The target was a CinA family protein from Streptosporangiaceae, possibly a single domain of it.

Target sequence: MIALLAGRGETVAVAESLTAGLIGAALTTPPGASAAFTGGVLSYATELKRRLLGVPSDLLEREGAVHPGVAAAMAAGVRELTGATYGLAATGVAGPDPQDGKPVGTVHLAVSGPAGRVWHRDLHLNGTREEIRRCTANEAVDLLRAALEPSPEEHSG

Starting minibinder sequence: MRFGRYILMPPADAEELARMLAEYDPDNPPLQVPYEGRIVLLVAERNVELADRLARRYPGAEISSSR

Modelled complex:
């Protein structure tokens, strides 16, 4: 992942909640990560999503922190805050209890990129808290990979 | 970017409104997020008043109250 971004001259930042650093850890496991990974925010508390990342307060008040719009706003917010080419975000319910009216294993992922592009993935995971958090981090990295795949029409002409 | 509002709309309406907002302010385009068969339209803080006015033209739009 990092090598692909670096080869393109592009960067990524993360906005994590339930994963609490696991996405950043996954992205930086390969050596040379500083070429593309800029950093991120651990917006674990709901207020930090609004304060640091600019997630709309009305969305957080009405729907809670576990919502696909919140993931998208977190991704866009961290992209803006850090100046990275891509922002990658995750929010969800690791358990053991439900949260924000959502069952354990509800996860929303988003990538924000240039020109207002947003990629989304909704997950309904099973497992322990630790398994959900780890799977979320792996799925987040996979979503970023999917966002980096070229469109077939980008090379026509 | 800081978002000031979300609007819940059917997909075709959300696409039309998003295009108008992006043409008006290309530097602060809204984001479209699918949710339960509709679109959550995330509107840049600076464009909230315009977005609310335009959204009133769409009977299926749900504009969140900030109060």
């Amino acid at each position: 992942m990092i090598a692909l971004l670096a080869g393109r001259g592009e960067t990524v930042a993360v906005a994590e909640s339930l994963t609490a650093g696991l996405i950043g850890a996954a992205l930086t496991t390969p050596p040379g990560a500083s070429a593309a990974f800029t950093g991120g925010v651990l917006s674990y508390a709901t207020e930090l999503k609004r304060r640091l990342l600019g997630v709309p307060s009305d969305l957080l008040e009405r729907e809670g922190a576990v919502h696909p719009g919140v993931a998208a706003a977190m991704a866009a917010g961290v992209r803006e805050l850090t100046g990275a080419t891509y922002g990658l975000a995750a929010t969800g319910v690791a358990g053991p209890d439900p949260q924000d009216g959502k069952p354990v294993g509800t996860v929303h992922l988003a990538v924000s990129g240039p020109a207002g592009r947003v990629w989304h993935r909704d997950l309904h995971l099973n497992g322990t808290r630790e398994e959900i958090r780890r799977c979320t981090a792996n799925e987040a990295v996979d979503l970023l990979r999917a966002a980096l795949e070229p469109s077939p029409e980008e090379h026509s002409g | 970017m800081r978002f000031g509002r979300y609007i819940l709309m059917p997909p075709a309406d959300a696409e039309e409104l998003a295009r108008m907002l992006a043409e008006y302010d290309p530097d602060n385009p809204p984001l479209q997020v699918p949710y339960e068969g509709r679109i959550v339209l995330l509107v840049a803080e600076r464009n909230v008043e315009l977005a609310d006015r335009l959204a009133r033209r769409y009977p299926g739009a749900e504009i969140s109250s900030s109060r």

Every structure and outcome described here was computed by a model, and none was measured experimentally.

Following Y6F, the binder was predicted to bind the target about as tightly as the starting design, which remained the incumbent. Tyr6, in the binder's first strand, had rested against target Asp58, Leu59 and Arg62 and hydrogen-bonded to Arg62. Phenylalanine gave up the bond but covered the same helical patch, while binder Leu42 gained contact with target Ala72. The ring therefore seemed to matter more than its hydroxyl.

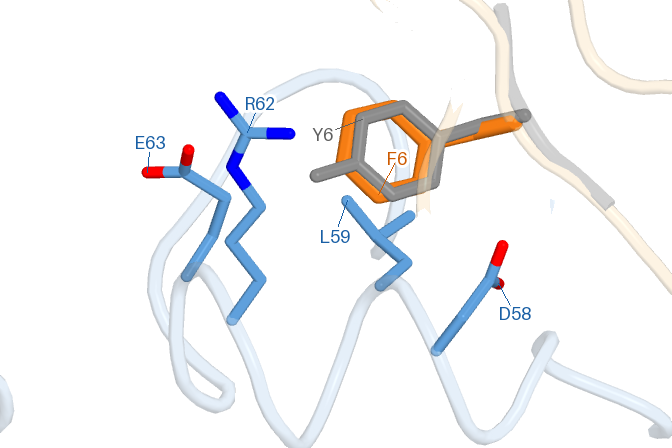
Y6F beside target Asp58, Leu59, Arg62 and Glu63, with the old side chain in gray, the new one in orange and target residues in blue. In every panel, a dashed line is a polar contact in that particular model; the text goes by what most predictions agree on, which may be fewer bonds.

With R5S in place, the binder outperformed the incumbent in predicted binding. Arg5, also in the first strand, had only grazed target Pro56 and Asp58, whereas serine formed a hydrogen bond to Asp58. A short polar side chain may have met this carboxylate more readily than a long, flexible one, despite the loss of positive charge. This mutant became the incumbent.

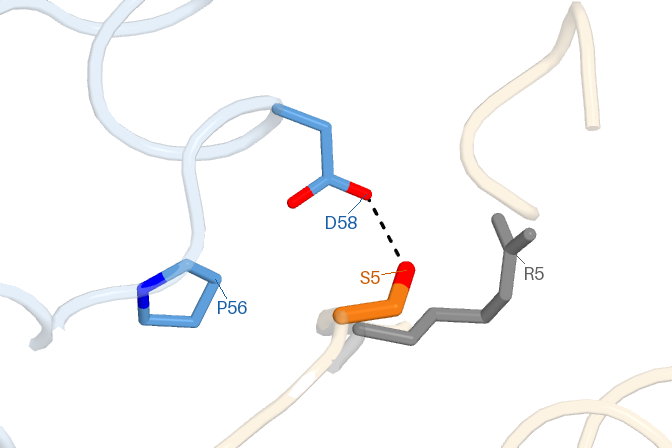
R5S with target Pro56 and Asp58.

Carrying G4E, the binder formed a predicted interaction much weaker than that of the incumbent. Gly4 of the first strand had lain at the fringe of target Pro56 and Asp58. Glutamate settled against target Gly54, and binder Ser66 gained a hydrogen bond to target Asp58. However, the neighboring binder residue Phe3 lost its backbone hydrogen bond with Gly54 and its contacts with target Pro56 and Ala73. Adding a side chain here probably dislodged the adjoining loop, and the mutation was dropped.

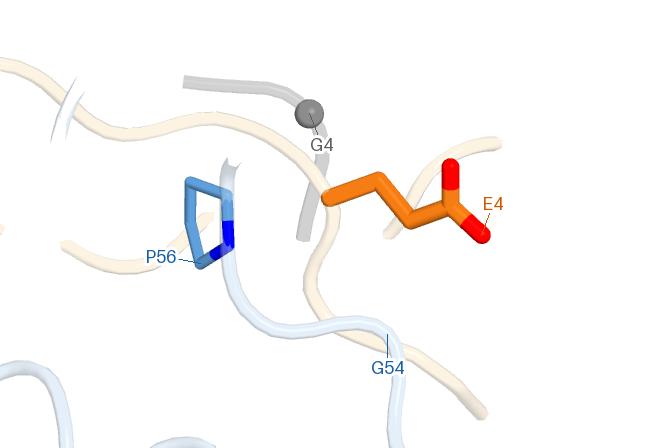
G4E with target Gly54 and Pro56.

The L42H change was predicted to hurt binding severely and was not kept. Leu42, in the binder's third strand, had sat against Gly69 and Ala73 of a target helix. The mutant could not be placed reliably on the target, so its contacts were unknown. Such small residues leave a largely nonpolar surface, which plausibly suited leucine better than a polar imidazole in need of hydrogen-bond partners.

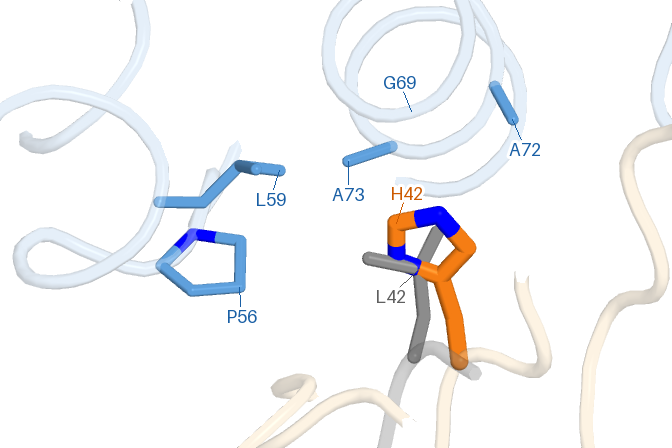
L42H with target Pro56, Leu59, Gly69, Ala72 and Ala73.

Following F3A, the binder was expected to bind more tightly than the incumbent. Phe3, in the N-terminal loop, had contacted target Pro56, Ala73 and Ala76 and made a backbone hydrogen bond with Gly54. Alanine kept only the Pro56 contact. Elsewhere, binder Met1 gained a backbone hydrogen bond with target Ala76, and binder Pro29 came against target Gly116. Binder Arg2 lost its hydrogen bond to the backbone of target Arg50, Ser5 lost its bond to Asp58, and Val33 left Gly69. Removing the ring may have let the binder settle more favorably, although this mix of gains and losses gave no simple explanation. The mutant, carrying both R5S and F3A, became the incumbent.

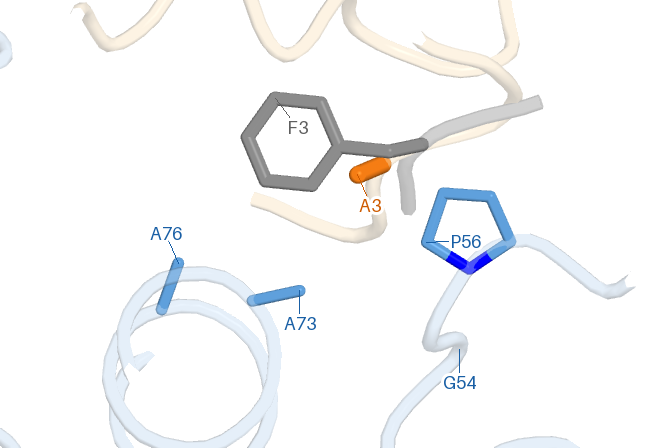
F3A with target Gly54, Pro56, Ala73 and Ala76.

With L31V in place, the binder fell far short of the incumbent in predicted binding. Leu31, in the second strand, had spanned target Gly116 and Val118, where a loop leads into a strand. Valine reached only Val118, and binder Pro29 also lost Gly116. Since both side chains are hydrophobic, the loss likely reflected valine's shorter reach or its branching near the backbone. Leucine was retained.

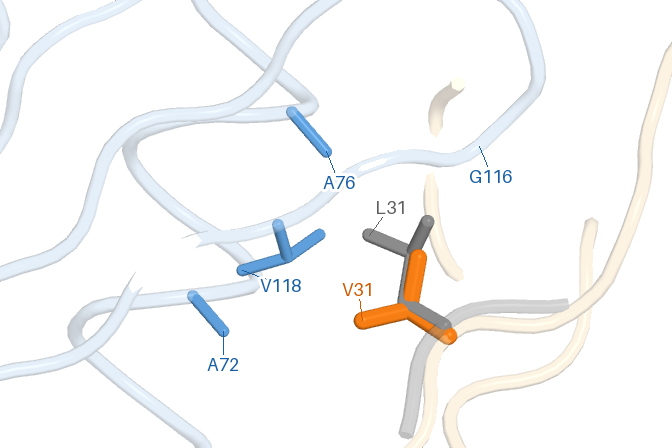
L31V with target Ala72, Ala76, Gly116 and Val118.

Carrying P30Q, the binder was modelled as interacting far more weakly than the incumbent, and the mutation was discarded. Pro30, a loop residue, had made only glancing contact with target Gly116, yet the mutant had no dependable binding arrangement. Direct contacts did not account for this. Proline restricts the backbone and may have held its neighbors, Pro29 and Leu31, in position against the target.

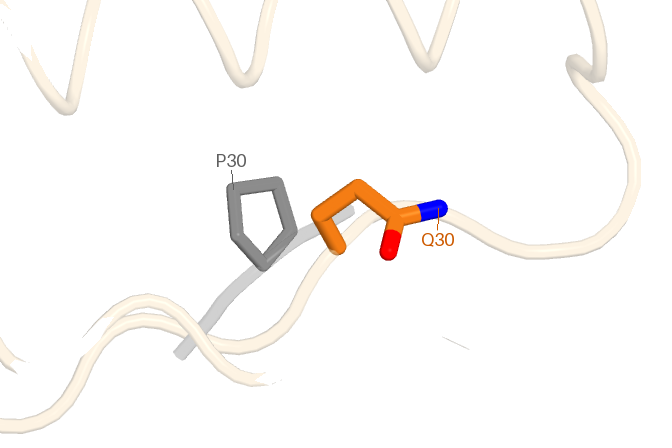
P30Q, with no target residue near enough to be drawn.

The Y6I change was strongly detrimental to predicted binding. In the incumbent, Tyr6 lay against target Asp58 and Leu59. Isoleucine kept Leu59 but exchanged Asp58 for Pro56. Binder Val33 gained contact with target His120, while the Met1 bond to target Ala76 and the Pro29 contact with target Gly116 disappeared. Given that phenylalanine had been tolerated earlier, a flat ring appeared to seat the binder on this helix better than a branched aliphatic group. Tyrosine stayed.

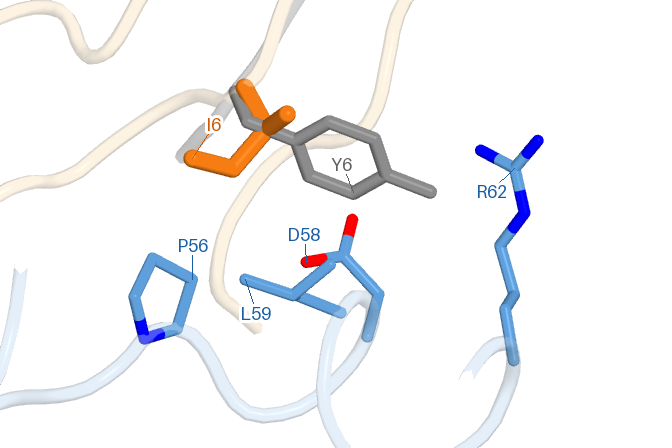
Y6I with target Pro56, Asp58, Leu59 and Arg62.

Following V33Q, the binder was predicted to bind much less tightly than the incumbent. Val33, in the second strand, had rested on target Pro68, and no trustworthy complex was obtained for the mutant. A longer, polar side chain was presumably a poor partner for the nonpolar proline ring, and glutamine also favors strand conformations less than valine does. The mutation was set aside.

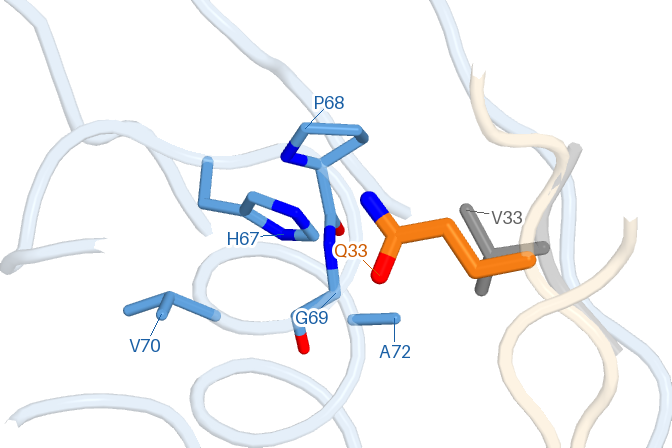
V33Q, superimposed on the earlier design's pose, with target His67, Pro68, Gly69, Val70 and Ala72.

With A3K in place, the binder underperformed the incumbent by a wide margin in the prediction. Binder Ala3 had contacted target Pro56, whereas lysine merely brushed Ser57. The Met1 bond to target Ala76 and the Pro29 contact with target Gly116, both of which had arrived with alanine, were lost. Phenylalanine and alanine had each lain against Pro56, suggesting that a long, charged side chain could not fill that nonpolar role. Alanine was kept.

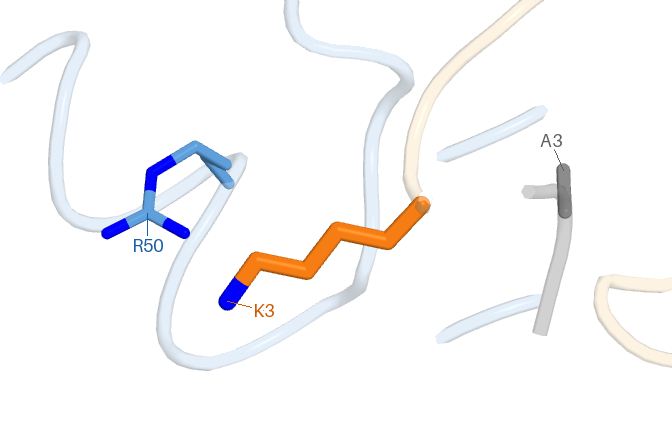
A3K with target Arg50, the old binder being superimposed on the new pose.

Carrying M1R, the binder formed a much weaker computed interaction than the incumbent and was not taken forward. Met1 had tied the binder's N-terminus to target Ala76 through a backbone hydrogen bond. The mutant docked differently, with Arg1 in only faint contact with target Ala146 and Glu149. Arginine can make the same backbone bond in principle, so its side chain presumably disfavored the earlier placement.

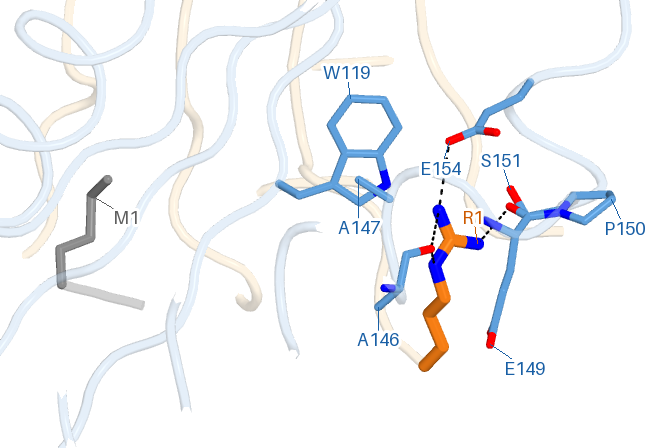
M1R with target Trp119, Ala146, Ala147, Glu149, Pro150, Ser151 and Glu154, the old binder being overlaid on the new pose.

The Y6W change hurt predicted binding and was rejected. Where binder Tyr6 had lain against target Asp58 and Leu59, tryptophan hydrogen-bonded to Asp58 and contacted Leu59, Arg62 and Glu63. Binder Glu62 also formed a salt bridge with target Arg62, but binder Pro29 lost target Gly116. The larger ring may have gained local contacts by shifting the binder away from a distant one. The penalty was milder than with isoleucine, consistent with a preference for an aromatic ring of moderate size.

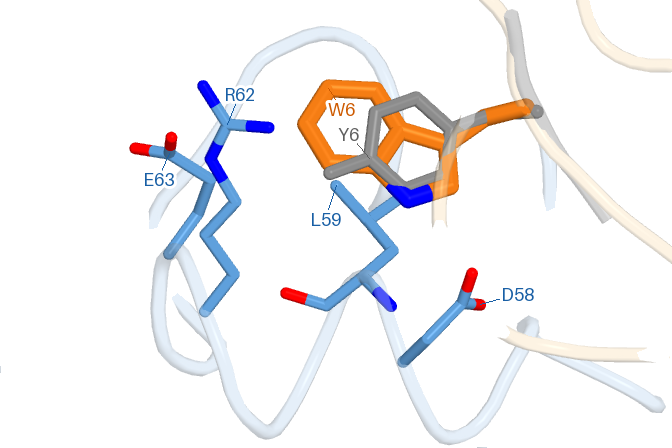
Y6W with target Asp58, Leu59, Arg62 and Glu63.

Following Y35F, the binder was expected to bind about as tightly as the incumbent, which was therefore unchanged. Tyr35, in the second strand, had lain against target His67 and Pro68 and hydrogen-bonded to target Glu63. Phenylalanine preserved the ring contacts without that bond. As at position 6, the hydroxyl seemed dispensable, perhaps because water can satisfy an exposed carboxylate about equally well.

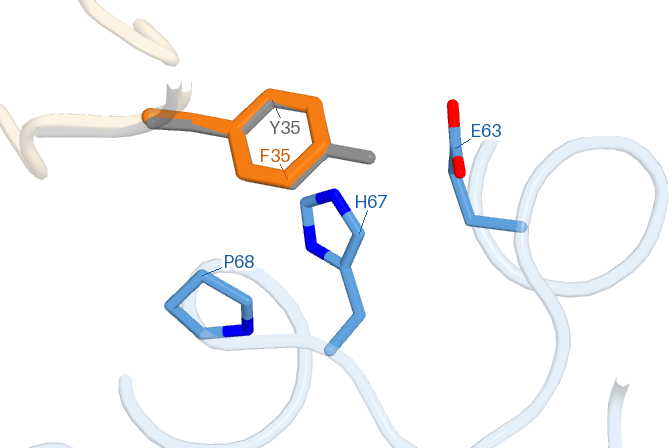
Y35F with target Glu63, His67 and Pro68.

With V33T in place, the binder performed far below the incumbent in predicted binding, and valine was retained. Threonine met target Pro68 just as binder Val33 had, so the contacts alone did not explain the drop. The two residues are similar in shape, but threonine replaces a methyl group with a hydroxyl. Together with the glutamine mutant, this suggested that polarity was costly at this position even without added bulk.

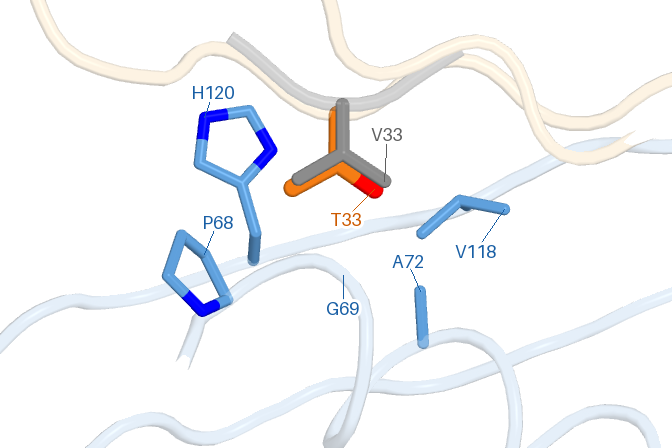
V33T with target Pro68, Gly69, Ala72, Val118 and His120.

Carrying R2E, the binder had a far weaker predicted interaction than the incumbent. Arg2, in the N-terminal loop, had loosely skirted target Arg50 through Gly54, as well as Glu80. Glutamate stayed marginally near Gly54 alone, and binder Met1 lost its backbone bond to target Ala76. Reversing the charge near Glu80 may have unsettled the terminus, although the nearby target arginines made a purely electrostatic account uncertain. The mutation was not adopted.

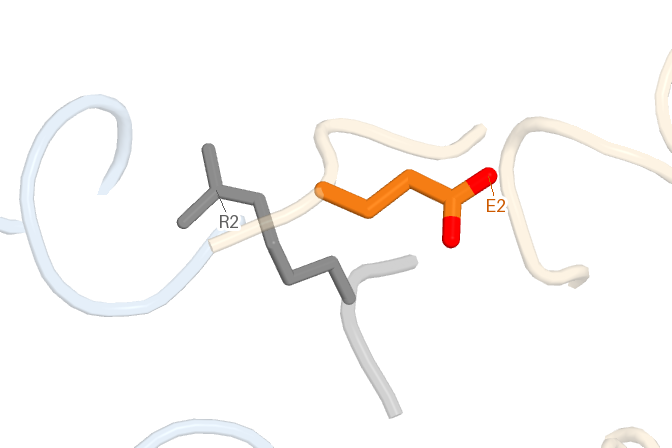
R2E, with the old binder superimposed on the new pose and no target residue close enough to be drawn.

The M1Y change was computed to weaken binding greatly. The backbone bond between binder Met1 and target Ala76 was absent, and the binder adopted another pose, in which Tyr1 lightly touched target Pro68 and Asp122. Because arginine had also displaced the binder, the terminus may have needed a slim, uncharged side chain, though the contacts did not establish this. Methionine remained.

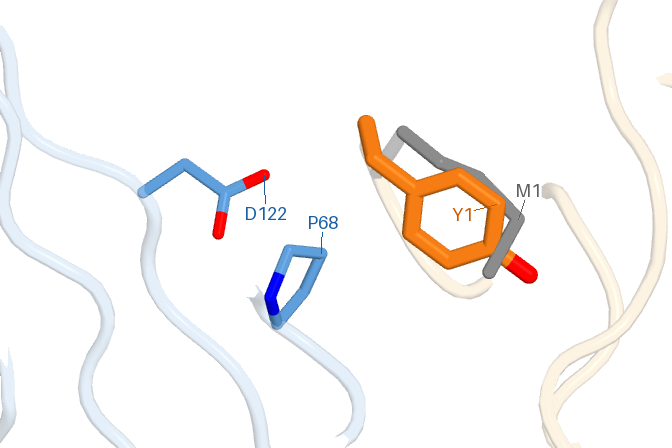
M1Y with target Pro68 and Asp122, the old binder being overlaid on the new pose.

Following V40H, the binder was predicted to bind far less tightly than the incumbent and was discarded. Val40, in the third strand, had made only slight contact with target His67 and Gly69. Histidine leaned against His67 and hydrogen-bonded to it, and binder Glu62 gained a salt bridge with target Arg62. These additions did not explain the outcome. Possibly the cost of burying a polar ring, or of removing a good strand-forming residue, outweighed them.

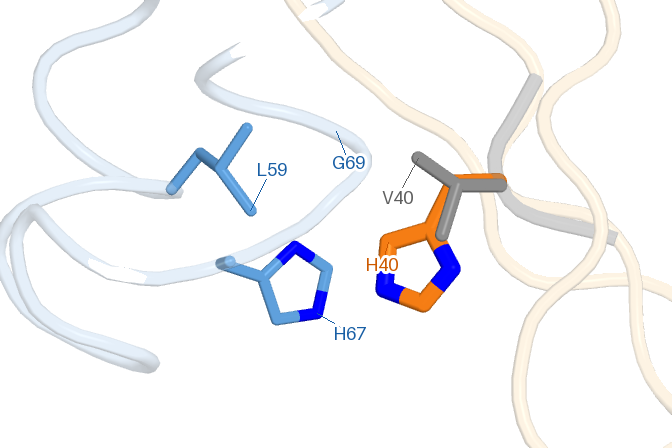
V40H with target Leu59, His67 and Gly69.

With Y35R in place, the binder greatly underperformed the incumbent in modelled binding. Binder Tyr35 had covered target His67 and Pro68 while bonding to Glu63, but the mutant's position on the target was too uncertain to interpret. Although arginine could in principle pair with Glu63, the tolerance for phenylalanine suggested that the aromatic face was the important feature. Tyrosine was kept.

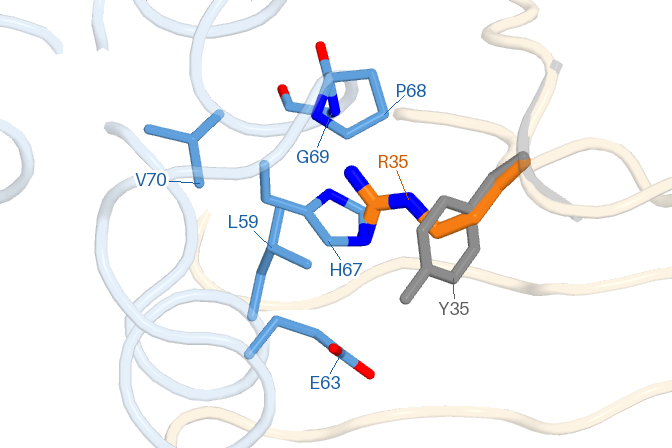
Y35R, superimposed on the earlier design's pose, with target Leu59, Glu63, His67, Pro68, Gly69 and Val70.

Carrying I63A, the binder formed a weaker predicted interaction than the incumbent, which again stood. Ile63, in the binder's C-terminal loop, had only skimmed target Arg62, and alanine made no persistent contact with the target. So small a change at the interface hardly explained the loss. Isoleucine may instead have supported the loop from which binder Ser64 hydrogen-bonded to target Asp58.

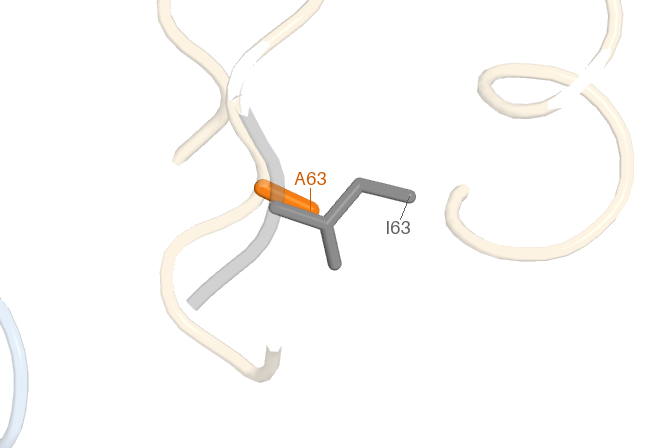
I63A, with no target residue near enough to be shown.

The best design overall carried R5S and F3A. Its predicted binding was far better than that of the starting design, and its interface was modelled with confidence.

Final sequence: MRAGSYILMPPADAEELARMLAEYDPDNPPLQVPYEGRIVLLVAERNVELADRLARRYPGAEISSSR

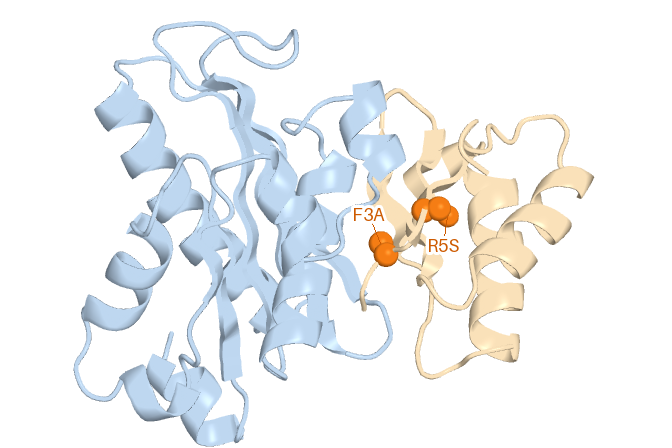
The whole final complex, with the target in pale blue, the binder in pale orange and the side chains that differ from the start as orange spheres.

Overall, the predictions favored a binder that presented closely fitting nonpolar side chains to this target. Six-membered aromatic rings suited position 6, against target Asp58 and Leu59, and position 35, against His67 and Pro68, with the hydroxyl apparently optional at each. Binder Leu31 on target Gly116 and Val118, Val33 on Pro68, and Leu42 on Ala72 and Ala73 supplied the aliphatic contacts. Binder Pro29 against target Ala115 and Gly116, Pro34 against His120, and the Ser64 bond to Asp58 completed this surface but were not varied.

At the N-terminus, the predictions favored Met1, whose backbone bonded to target Ala76, followed by Arg2, a small nonpolar Ala3 against target Pro56, and Gly4. Serine was preferred to arginine at position 5, although its bond to target Asp58 did not persist. Pro30, Val40 and Ile63 were best left unchanged despite their slight contact with the target.

The predictions argued against polar replacements at positions 33, 40 and 42, charged residues at 1, 3, 4 and 35, tyrosine at 1, charge reversal at 2, a shorter side chain at 31, and isoleucine or tryptophan at 6. They favored preserving the fit across the whole interface over adding a local hydrogen bond or salt bridge.